# Mutating an Antibody Against SdhE

The target is the FAD assembly factor SdhE from Alphaproteobacteria: MNATNALEIRRKRLMFRSAYRGMKELDLVIGAFSQAYVQGFDADALREYEAILDVPDSDLMDWLCGRSPVPAAMDTPTMRLLMNFDYVKTLR

The starting antibody Fv, numbered sequentially along each chain, is: VH: EVQLVESGGGLVQPGGSLRLSCAASGYTFSTSLNHWVRQAPGKGLEWVGMIYPYNSDTRFNPNFKDRFTISADTSKNTAYLQMNSLRAEDTAVYYCATGTIELPAILYWGQGTLVTVSS VL: DIQMTQSPSSLSASVGDRVTITCKSSQSISIYGFISLFRAWYQQKPGKAPKLLIYWADTLESGVPSRFSGSGSGTDFTLTISSLQPEDFATYYCQQYDDGKWTFGQGTKVEIK

The predicted pose of the binder on its target:
């Protein structure tokens, strides 16, 4: 598997992880975000995004809704893109 | 080795109820999707529903939502399909199967258990 | 509500033939915009549980022979067997995931002449 194929496999895997997180509201929000952006992500953005998808649902929901601040360690360009996504802004 | 073993199938009269069990091993049950899929004799596959035991998220084929429920017991690595108000057209082999939140596919399937709804 | 229609419903072919099975979904648009990636194919032999062949529309599951391939986009996608073998006698199902629902096609029975 060459580097291009590995990157595309990672995109496909993360797209389904975005479409199903096991919480219906997150499925919709994160699924819509991935539709808009994930196909254009480079390796750095995919790494940042996978870290976001590894966040427990309750913590992620708290950040998206503005109930808790995004931790400094998670304040990446990709996290900022997600926080500024139109659908996410409606949660606040 | 992934194993899924269905049990609880059998003969039941129309209007009756039956609970199927799916005993799982060889993978992390609590963070995997558990599906129920049925197949009437000579017919195709029909997805019944699924549960994500981690948070009890449950999704159903709309045709079954009123009569069937899905649950899981992570301490026993077991998923359940409760079927109520059974009808002759519910006669089928019922498979349990597993997937992951990383793949849009149903990966491993049990052997199935036969439910016959007949007077 | 998405419906999946397979064609043909059955076919007979000889060993070595190229076989193509088509699946068509009733909708081309999903809330995720990449519905074509959430497609899979299964093989089922008589008396056995189904077995996953292909996921992400065109990715072969481990241990699946390379004579199997998936393709397609939009509402249409196909399973191709490039050179049919005796062990390929089975029924094949397409499947799609969208918005919390897992939908199967009605199946295609492949019989060896």
């Amino acid at each position: 598997m060459n580097a291009t194929n590995a990157l595309e496999i990672r995109r496909k895997r993360l797209m389904f992880r975005s479409a199903y997180r096991g919480m219906k509201e997150l499925d919709l929000v994160i699924g819509a975000f991935s539709q808009a952006y994930v196909q254009g992500f480079d390796a750095d953005a995919l790494r940042e995004y996978e870290a976001i998808l590894d966040v427990p649902d309750s913590d992620l929901m708290d950040w998206l809704c503005g109930r808790s601040p995004v931790p400094a360690a998670m304040d990446t360009p990709t996290m900022r893109l997600l926080m500024n996504f139109d659908y996410v802004k409606t949660l606040r | 080795e992934v194993q899924l073993v269905e049990s609880g199938g059998g003969l039941v009269q129309p209007g009756g109820s039956l609970r199927l069990s799916c005993a799982a091993s060889g993978y992390t049950f609590s963070t995997s999707l558990n599906h129920w899929v049925r197949q009437a004799p000579g017919k195709g596959l029909e997805w019944v529903g699924m549960i994500y035991p981690y948070n009890s998220d449950t999704r159903f084929n709309p045709n079954f939502k009123d009569r069937f429920t899905i649950s899981a017991d992570t301490s026993k690595n077991t998923a359940y399909l409760q079927m109520n108000s059974l009808r002759a057209e519910d006669t089928a082999v019922y498979y349990c199967a597993t997937g992951t939140i990383e793949l849009p596919a149903i990966l491993y399937w049990g052997q199935g258990t036969l439910v016959t709804v007949s007077s | 509500d998405i419906q999946m229609t397979q064609s043909p419903s059955s076919l007979s072919a000889s060993v070595g033939d190229r076989v193509t099975i088509t699946c068509k979904s009733s909708q081309s648009i999903s809330i995720y915009g990449f519905i074509s990636l959430f497609r899979a194919w299964y093989q089922q032999k008589p008396g056995k549980a189904p077995k996953l062949l292909i996921y992400w529309a065109d990715t072969l599951e481990s241990g699946v022979p390379s004579r199997f391939s998936g393709s397609g986009s939009g509402t249409d996608f196909t399973l191709t067997i490039s050179s049919l073998q005796p062990e390929d006698f089975a029924t094949y199902y397409c499947q799609q995931y969208d918005d919390g629902k897992w939908t199967f096609g009605q199946g295609t029975k492949v019989e060896i002449k």

All structures and outcomes here are computed predictions, not measurements.

## 1. Heavy-chain Leu103Phe and Pro104Val

In CDR-H3, heavy-chain Pro104 rests against target Phe16, which Leu103 only grazes. Do Leu103Phe and Pro104Val together raise predicted binding?

They don't; they lower it, and the antibody can no longer be placed reliably. Lost proline rigidity or added bulk could be responsible, but we cannot separate the two. The starting design remains the template, our best design so far.

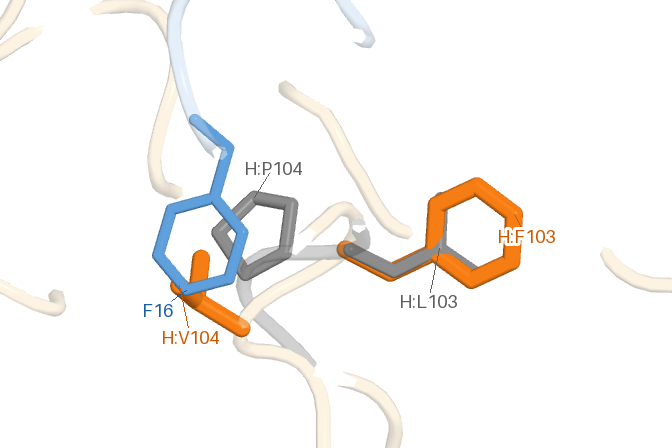
Heavy-chain Leu103Phe and Pro104Val are laid onto the earlier pose near target Phe16, with old side chains gray, new ones orange and target residues blue. The close-ups each come from a single predicted structure, whose polar contacts are dashed; the text goes by what most predictions agree on, which may be fewer bonds.

## 2. Light-chain Ile31Lys

Light-chain Ile31, in CDR-L1, brushes target Leu28 and Gln35. True or false: Ile31Lys makes the antibody a weaker predicted binder?

False, it is predicted to be stronger, and this variant becomes the template. Lys31 settles against target Leu28, while light-chain Phe34 loses contact with target Ser34. Lysine's long hydrocarbon stem may reach the leucine while leaving its charge in water.

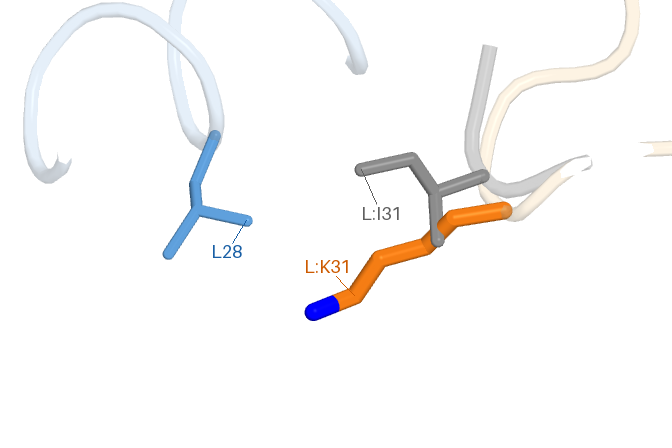
Light-chain Ile31Lys is shown beside target Leu28.

## 3. Light-chain Tyr97Arg

Light-chain Tyr97, in CDR-L3, lies against Phe16 on a target helix. Does Tyr97Arg render the antibody less effective at binding in the prediction?

Yes, far less effective, so the tyrosine stays. No dependable binding arrangement emerges. A flexible, charged side chain is probably a poor substitute for a ring beside the nonpolar phenylalanine.

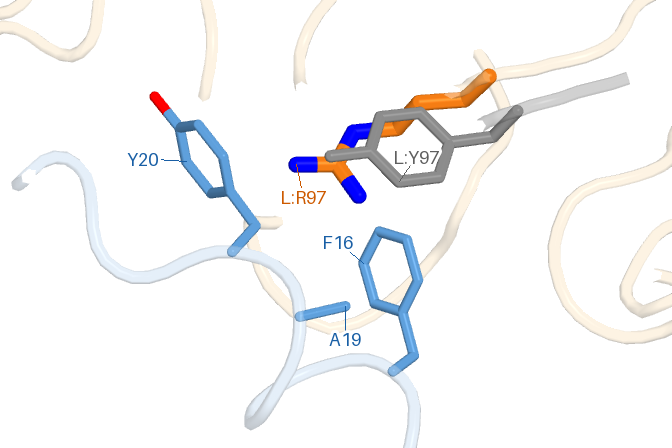
Light-chain Tyr97Arg is shown with target Phe16, Ala19 and Tyr20.

## 4. Light-chain Phe34Asn

In the template, light-chain Phe34 of CDR-L1 makes only glancing contact with target Gln35. Is it correct to say that the Phe34Asn variant outperforms the template in predicted binding?

Correct, and the mutation is carried forward. Asn34 makes a backbone hydrogen bond with target Lys12, and the antibody shifts. Heavy-chain Leu33 now meets target Phe16, Tyr52 hydrogen-bonds to the backbone of target Tyr20, and Tyr54 reaches target Gly22. In exchange, heavy-chain Asp57 lets go of target Tyr20 and Gly22, and Arg59 leaves target Tyr20.

Replacing an underused ring with a small polar group may let the loop settle differently, though so broad a rearrangement obscures the source of the gain.

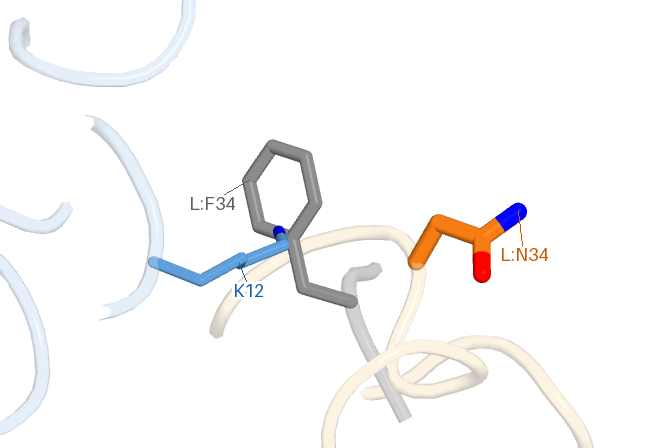
Light-chain Phe34Asn appears near target Lys12, with the old binder laid onto the new pose.

## 5. Heavy-chain Pro104Arg and light-chain Leu37Gln

Heavy-chain Pro104 still contacts target Phe16, while light-chain Leu37, in CDR-L1, lies along target Glu8, Ile9 and Lys12. What is the effect of Pro104Arg with Leu37Gln on predicted affinity?

It decreases sharply, and the template stands. The modelling finds no convincing complex. Both mutations put polar groups where nonpolar side chains met the target, so either or both could do the damage.

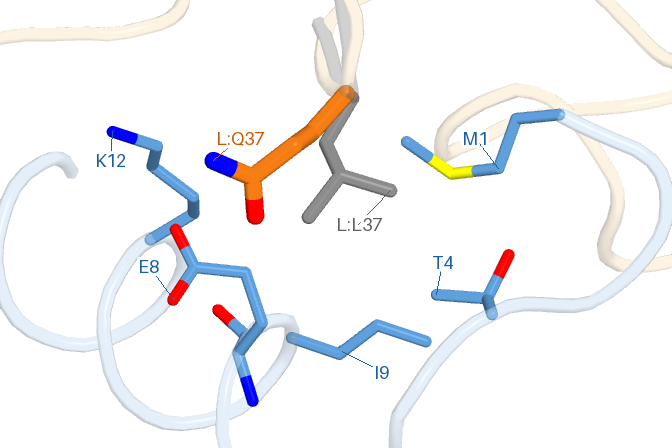
Light-chain Leu37Gln is laid onto the earlier pose near target Met1, Thr4, Glu8, Ile9 and Lys12.

## 6. Light-chain Tyr97Val

Return to light-chain Tyr97 and its contact with target Phe16. Does Tyr97Val raise predicted binding?

It doesn't; it lowers it greatly, and we keep the template. The antibody's placement becomes uncertain. Since nonpolar valine fails as charged arginine does, this position probably needs the reach and flat face of an aromatic ring.

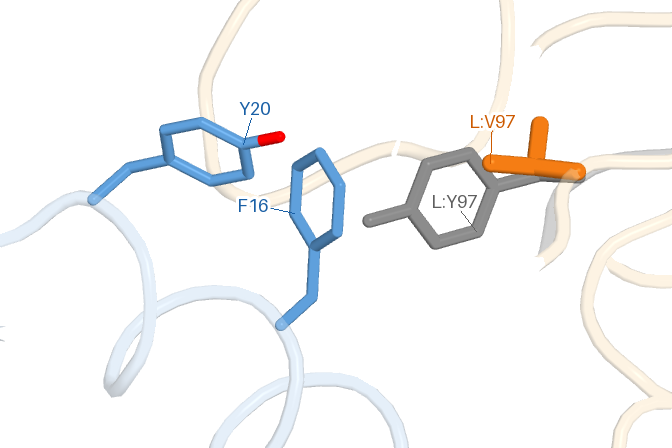
Light-chain Tyr97Val is laid onto the earlier pose beside target Phe16 and Tyr20.

## 7. Light-chain Trp56Asp

Light-chain Trp56, in CDR-L2, spans the helical target residues Ile9, Lys12 and Arg13. True or false: Trp56Asp weakens predicted binding?

True, and severely, so the mutation is dropped. No trustworthy pose remains. An acid might seem a natural partner for lysine and arginine, but their stems are hydrocarbon. With the isoleucine, they likely form a surface that tryptophan covers and aspartate cannot.

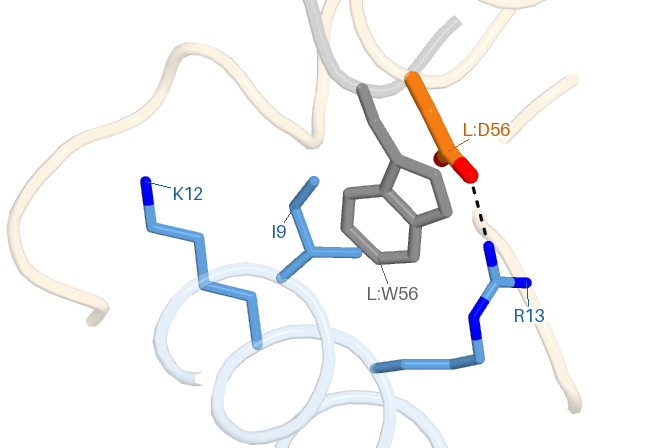
Light-chain Trp56Asp is shown with target Ile9, Lys12 and Arg13.

## 8. Light-chain Phe38Gly

Light-chain Phe38, in CDR-L1, leans on target Lys12. Does Phe38Gly make the modelled antibody less effective at binding?

Yes, much less, and the template is unchanged. The prediction cannot settle on a complex. Glycine removes the whole side chain and frees the backbone, which may cost both contact surface and loop shape.

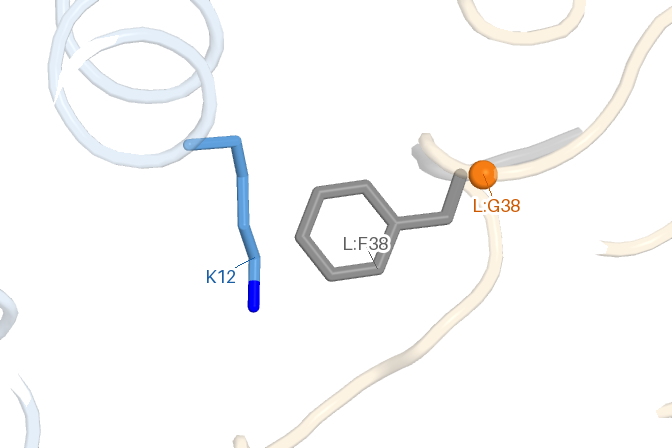
Light-chain Phe38Gly is shown beside target Lys12.

## 9. Light-chain Tyr32Glu

In the same loop, light-chain Tyr32 sits against target Met15 and Gln35. Is it correct to expect the Tyr32Glu variant to bind better than the template?

Incorrect; it underperforms in the prediction and is set aside. Glu32 touches target Leu28 instead and comes close to target Asp27. Repulsion between the two acids plausibly adds to the loss of the ring's contacts.

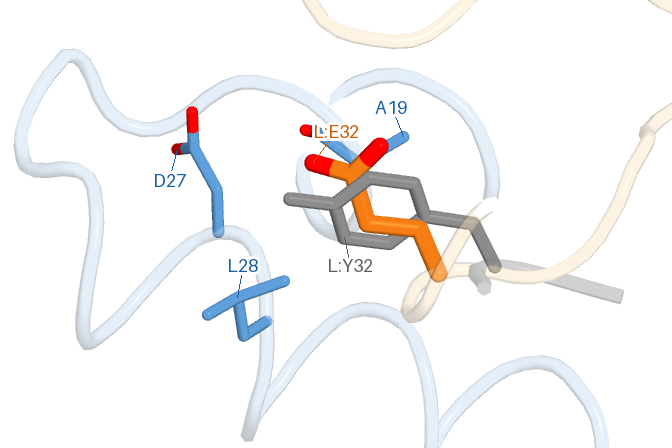
Light-chain Tyr32Glu appears with target Ala19, Asp27 and Leu28, with the old binder laid onto the new pose.

## 10. Light-chain Gly33Gln

Next door, light-chain Gly33 just skims target Lys12. How does Gly33Gln affect computed affinity?

It decreases, so glycine stays. Gln33 only grazes target Gln35, and the antibody moves. Heavy-chain Asp57 regains target Tyr20 and Gly22, while heavy-chain Leu33, Tyr52 and Tyr54 lose the contacts gained in step 4. The loop may rely on glycine's backbone freedom, with glutamine offering little in return.

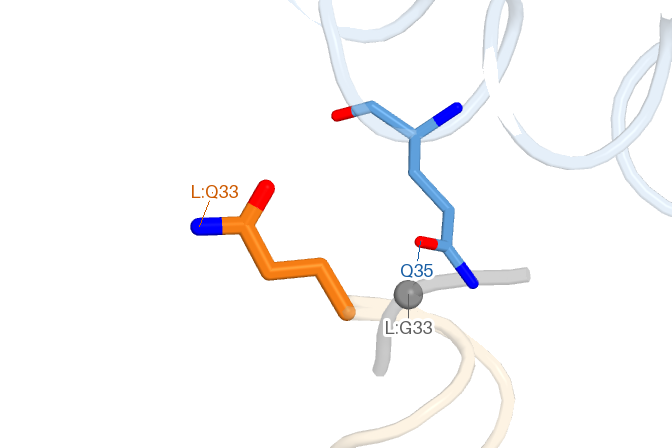
Light-chain Gly33Gln appears near target Gln35, with the old binder laid onto the new pose.

## 11. Light-chain Phe38Leu

Consider again light-chain Phe38, resting on target Lys12. Does Phe38Leu raise predicted binding?

It doesn't; it lowers it, and phenylalanine is retained. Leu38 still reaches target Lys12, but neighbouring light-chain Leu37 no longer does. Leucine costs less than glycine, which suggests that nonpolar bulk does part of the job and the full ring does it better.

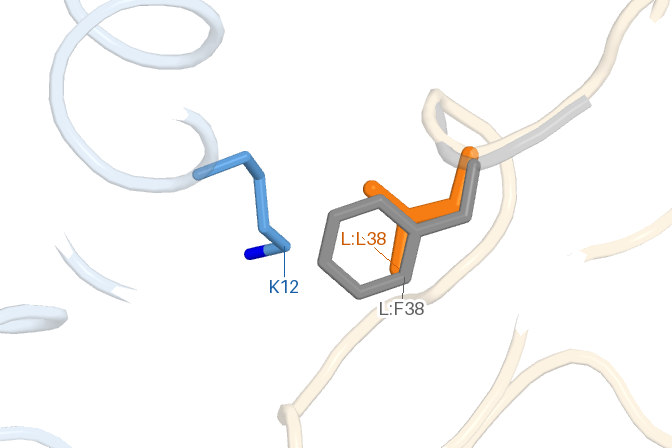
Light-chain Phe38Leu is shown beside target Lys12.

## 12. Heavy-chain Ile101Thr and light-chain Ile35Pro

Heavy-chain Ile101, in CDR-H3, contacts Tyr20 in a target loop, whereas light-chain Ile35, in CDR-L1, has no consistent target partner. True or false: Ile101Thr with Ile35Pro makes a weaker predicted binder?

False, it makes a stronger one, and both mutations join the template. Thr101 keeps the contact with target Tyr20, and Pro35 brushes target Gln35. As the pose shifts, heavy-chain Asp57 again hydrogen-bonds to target Tyr20 and touches target Gly22, and heavy-chain Arg59 returns to that tyrosine. The contacts that heavy-chain Leu33, Tyr52 and Tyr54 gained in step 4 disappear.

Threonine preserves isoleucine's branching, and proline may stiffen its loop, but neither can be credited alone. A similar shift accompanies a loss in step 10, so these contacts do not fully explain the gain.

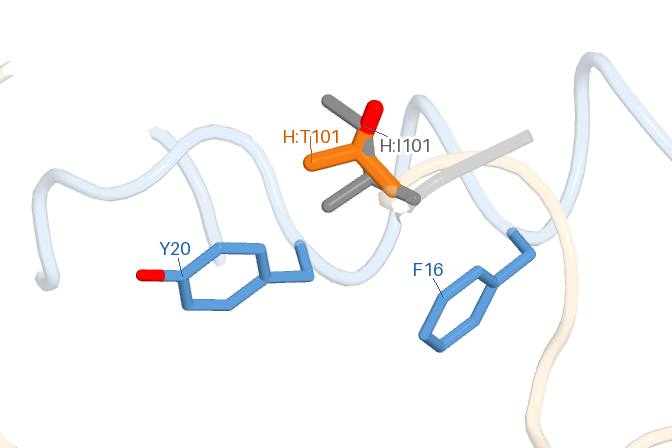
Heavy-chain Ile101Thr is shown with target Phe16 and Tyr20.

## 13. Heavy-chain Asp57Tyr

Heavy-chain Asp57, in CDR-H2, now hydrogen-bonds to target Tyr20 and lies against target Gly22. Does Asp57Tyr render the antibody less effective in predicted binding?

Yes, by a wide margin, so aspartate stays. The variant has no reliable docked position. A bulky ring probably cannot reproduce the short acid's hydrogen bond and may crowd the target loop.

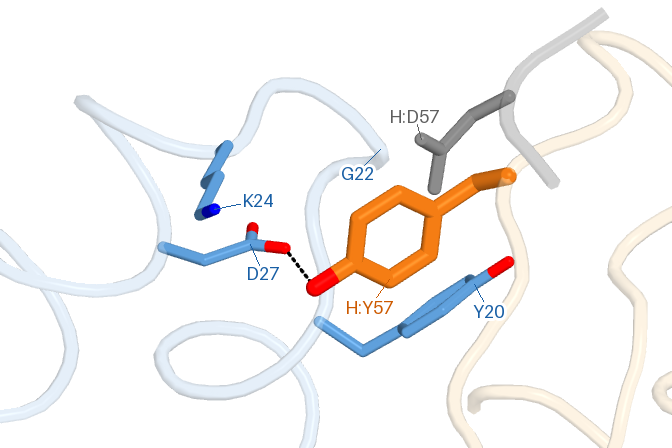
Heavy-chain Asp57Tyr is shown with target Tyr20, Gly22, Lys24 and Asp27.

## 14. Heavy-chain Leu103Met and light-chain Pro35His

Heavy-chain Leu103 makes faint contact with target Phe16, as light-chain Pro35 does with target Gln35. Is it correct to say that Leu103Met with Pro35His outperforms the template in modelled binding?

Incorrect; it falls far short, and neither mutation is kept. Met103 still only skims target Phe16, and His35 finds no lasting partner. The pose shifts, reversing the heavy-chain contact exchange of step 12. Losing proline's constraint may matter, but the mutations come together, and the contacts hardly explain so large a drop.

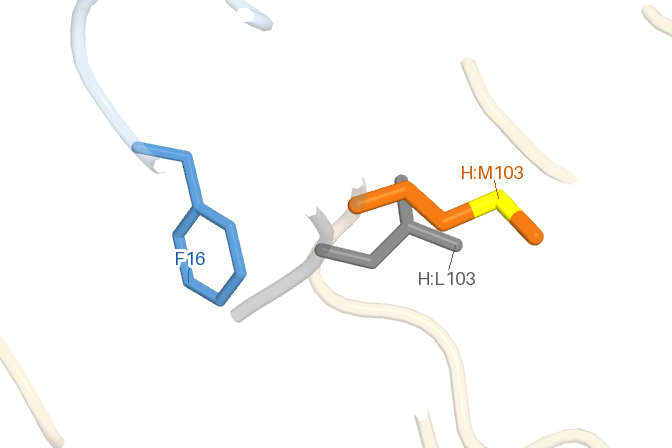
Heavy-chain Leu103Met is shown beside target Phe16.

## 15. Light-chain Thr59Val

Light-chain Thr59, in CDR-L2, is just within reach of target Lys12. What does Thr59Val do to predicted affinity?

It has no discernible effect, and the template is retained. Val59 makes the same marginal contact. The side chains are similar in shape, and the hydroxyl apparently contributes little here.

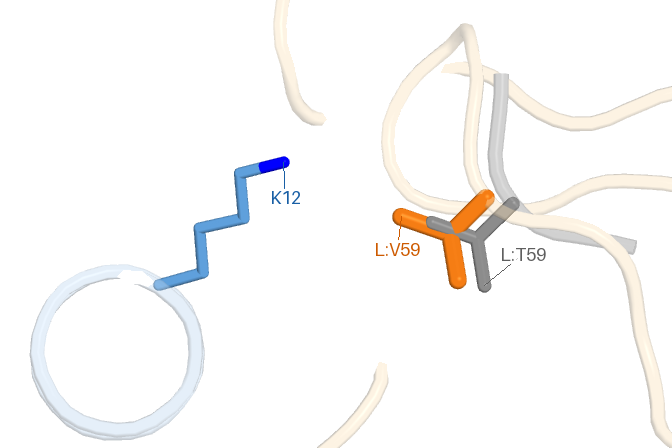
Light-chain Thr59Val is shown beside target Lys12.

## 16. Light-chain Pro35Thr and Tyr97Glu

Light-chain Pro35 grazes target Gln35, while light-chain Tyr97 contacts target Phe16 and now also hydrogen-bonds to the backbone of target Ala19. Do Pro35Thr and Tyr97Glu together raise predicted binding?

They don't; they lower it steeply and are discarded. No credible complex results. Losing the ring would fit the arginine and valine results, although Pro35Thr may share the blame.

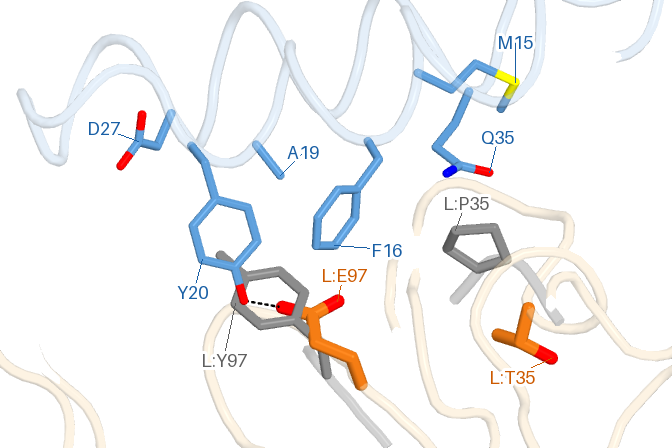
Light-chain Tyr97Glu and Pro35Thr are shown with target Met15, Phe16, Ala19, Tyr20, Asp27 and Gln35.

## The final design and what SdhE wants

The best design is the template from step 12: VH: EVQLVESGGGLVQPGGSLRLSCAASGYTFSTSLNHWVRQAPGKGLEWVGMIYPYNSDTRFNPNFKDRFTISADTSKNTAYLQMNSLRAEDTAVYYCATGTTELPAILYWGQGTLVTVSS VL: DIQMTQSPSSLSASVGDRVTITCKSSQSISKYGNPSLFRAWYQQKPGKAPKLLIYWADTLESGVPSRFSGSGSGTDFTLTISSLQPEDFATYYCQQYDDGKWTFGQGTKVEIK

It carries heavy-chain Ile101Thr and light-chain Ile31Lys, Phe34Asn and Ile35Pro. Its predicted binding is far better than that of the starting design, though confidence in the modelled interface is only moderate.

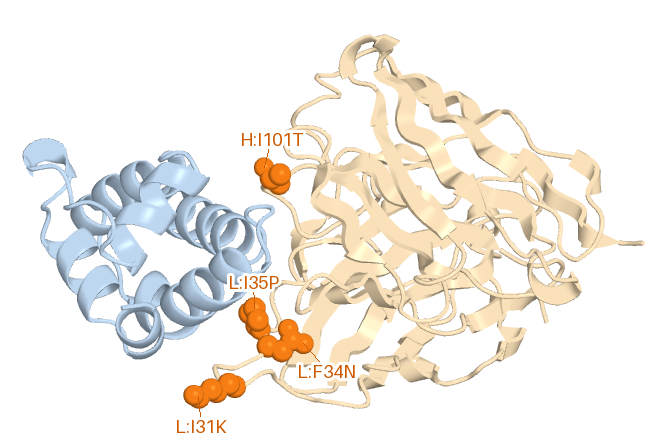
The whole final complex is shown with the target pale blue, the binder pale orange and side chains that differ from the start as orange spheres.

The predictions favor aromatic and nonpolar cover for the target's helical face. Light-chain Tyr97, Trp102 and Phe38 join heavy-chain Pro104 around target Phe16. Light-chain Trp56 spans target Ile9, Lys12 and Arg13, and light-chain Leu37 meets target Lys12 and Met15. Single mutations support large rings at light-chain positions 38, 56 and 97.

At the target loop, they favor enclosing Tyr20 with heavy-chain Leu33, Met50, Tyr52, Arg59 and Thr101, with the short heavy-chain Asp57 supplying a hydrogen bond. Heavy-chain Asn55 bonds to the backbone of target Gly22, and heavy-chain Arg59 and Glu102 form salt bridges with target Asp27 and Arg13, respectively, though no step tests these three links.

The room for predicted improvement lies mostly at lightly engaged CDR-L1 positions, where lysine, asparagine and, as part of a pair, proline replace hydrophobic side chains. The predictions argue against trading interface rings for small or charged residues, placing an acid near target Asp27, and adding bulk at light-chain Gly33 or heavy-chain Asp57.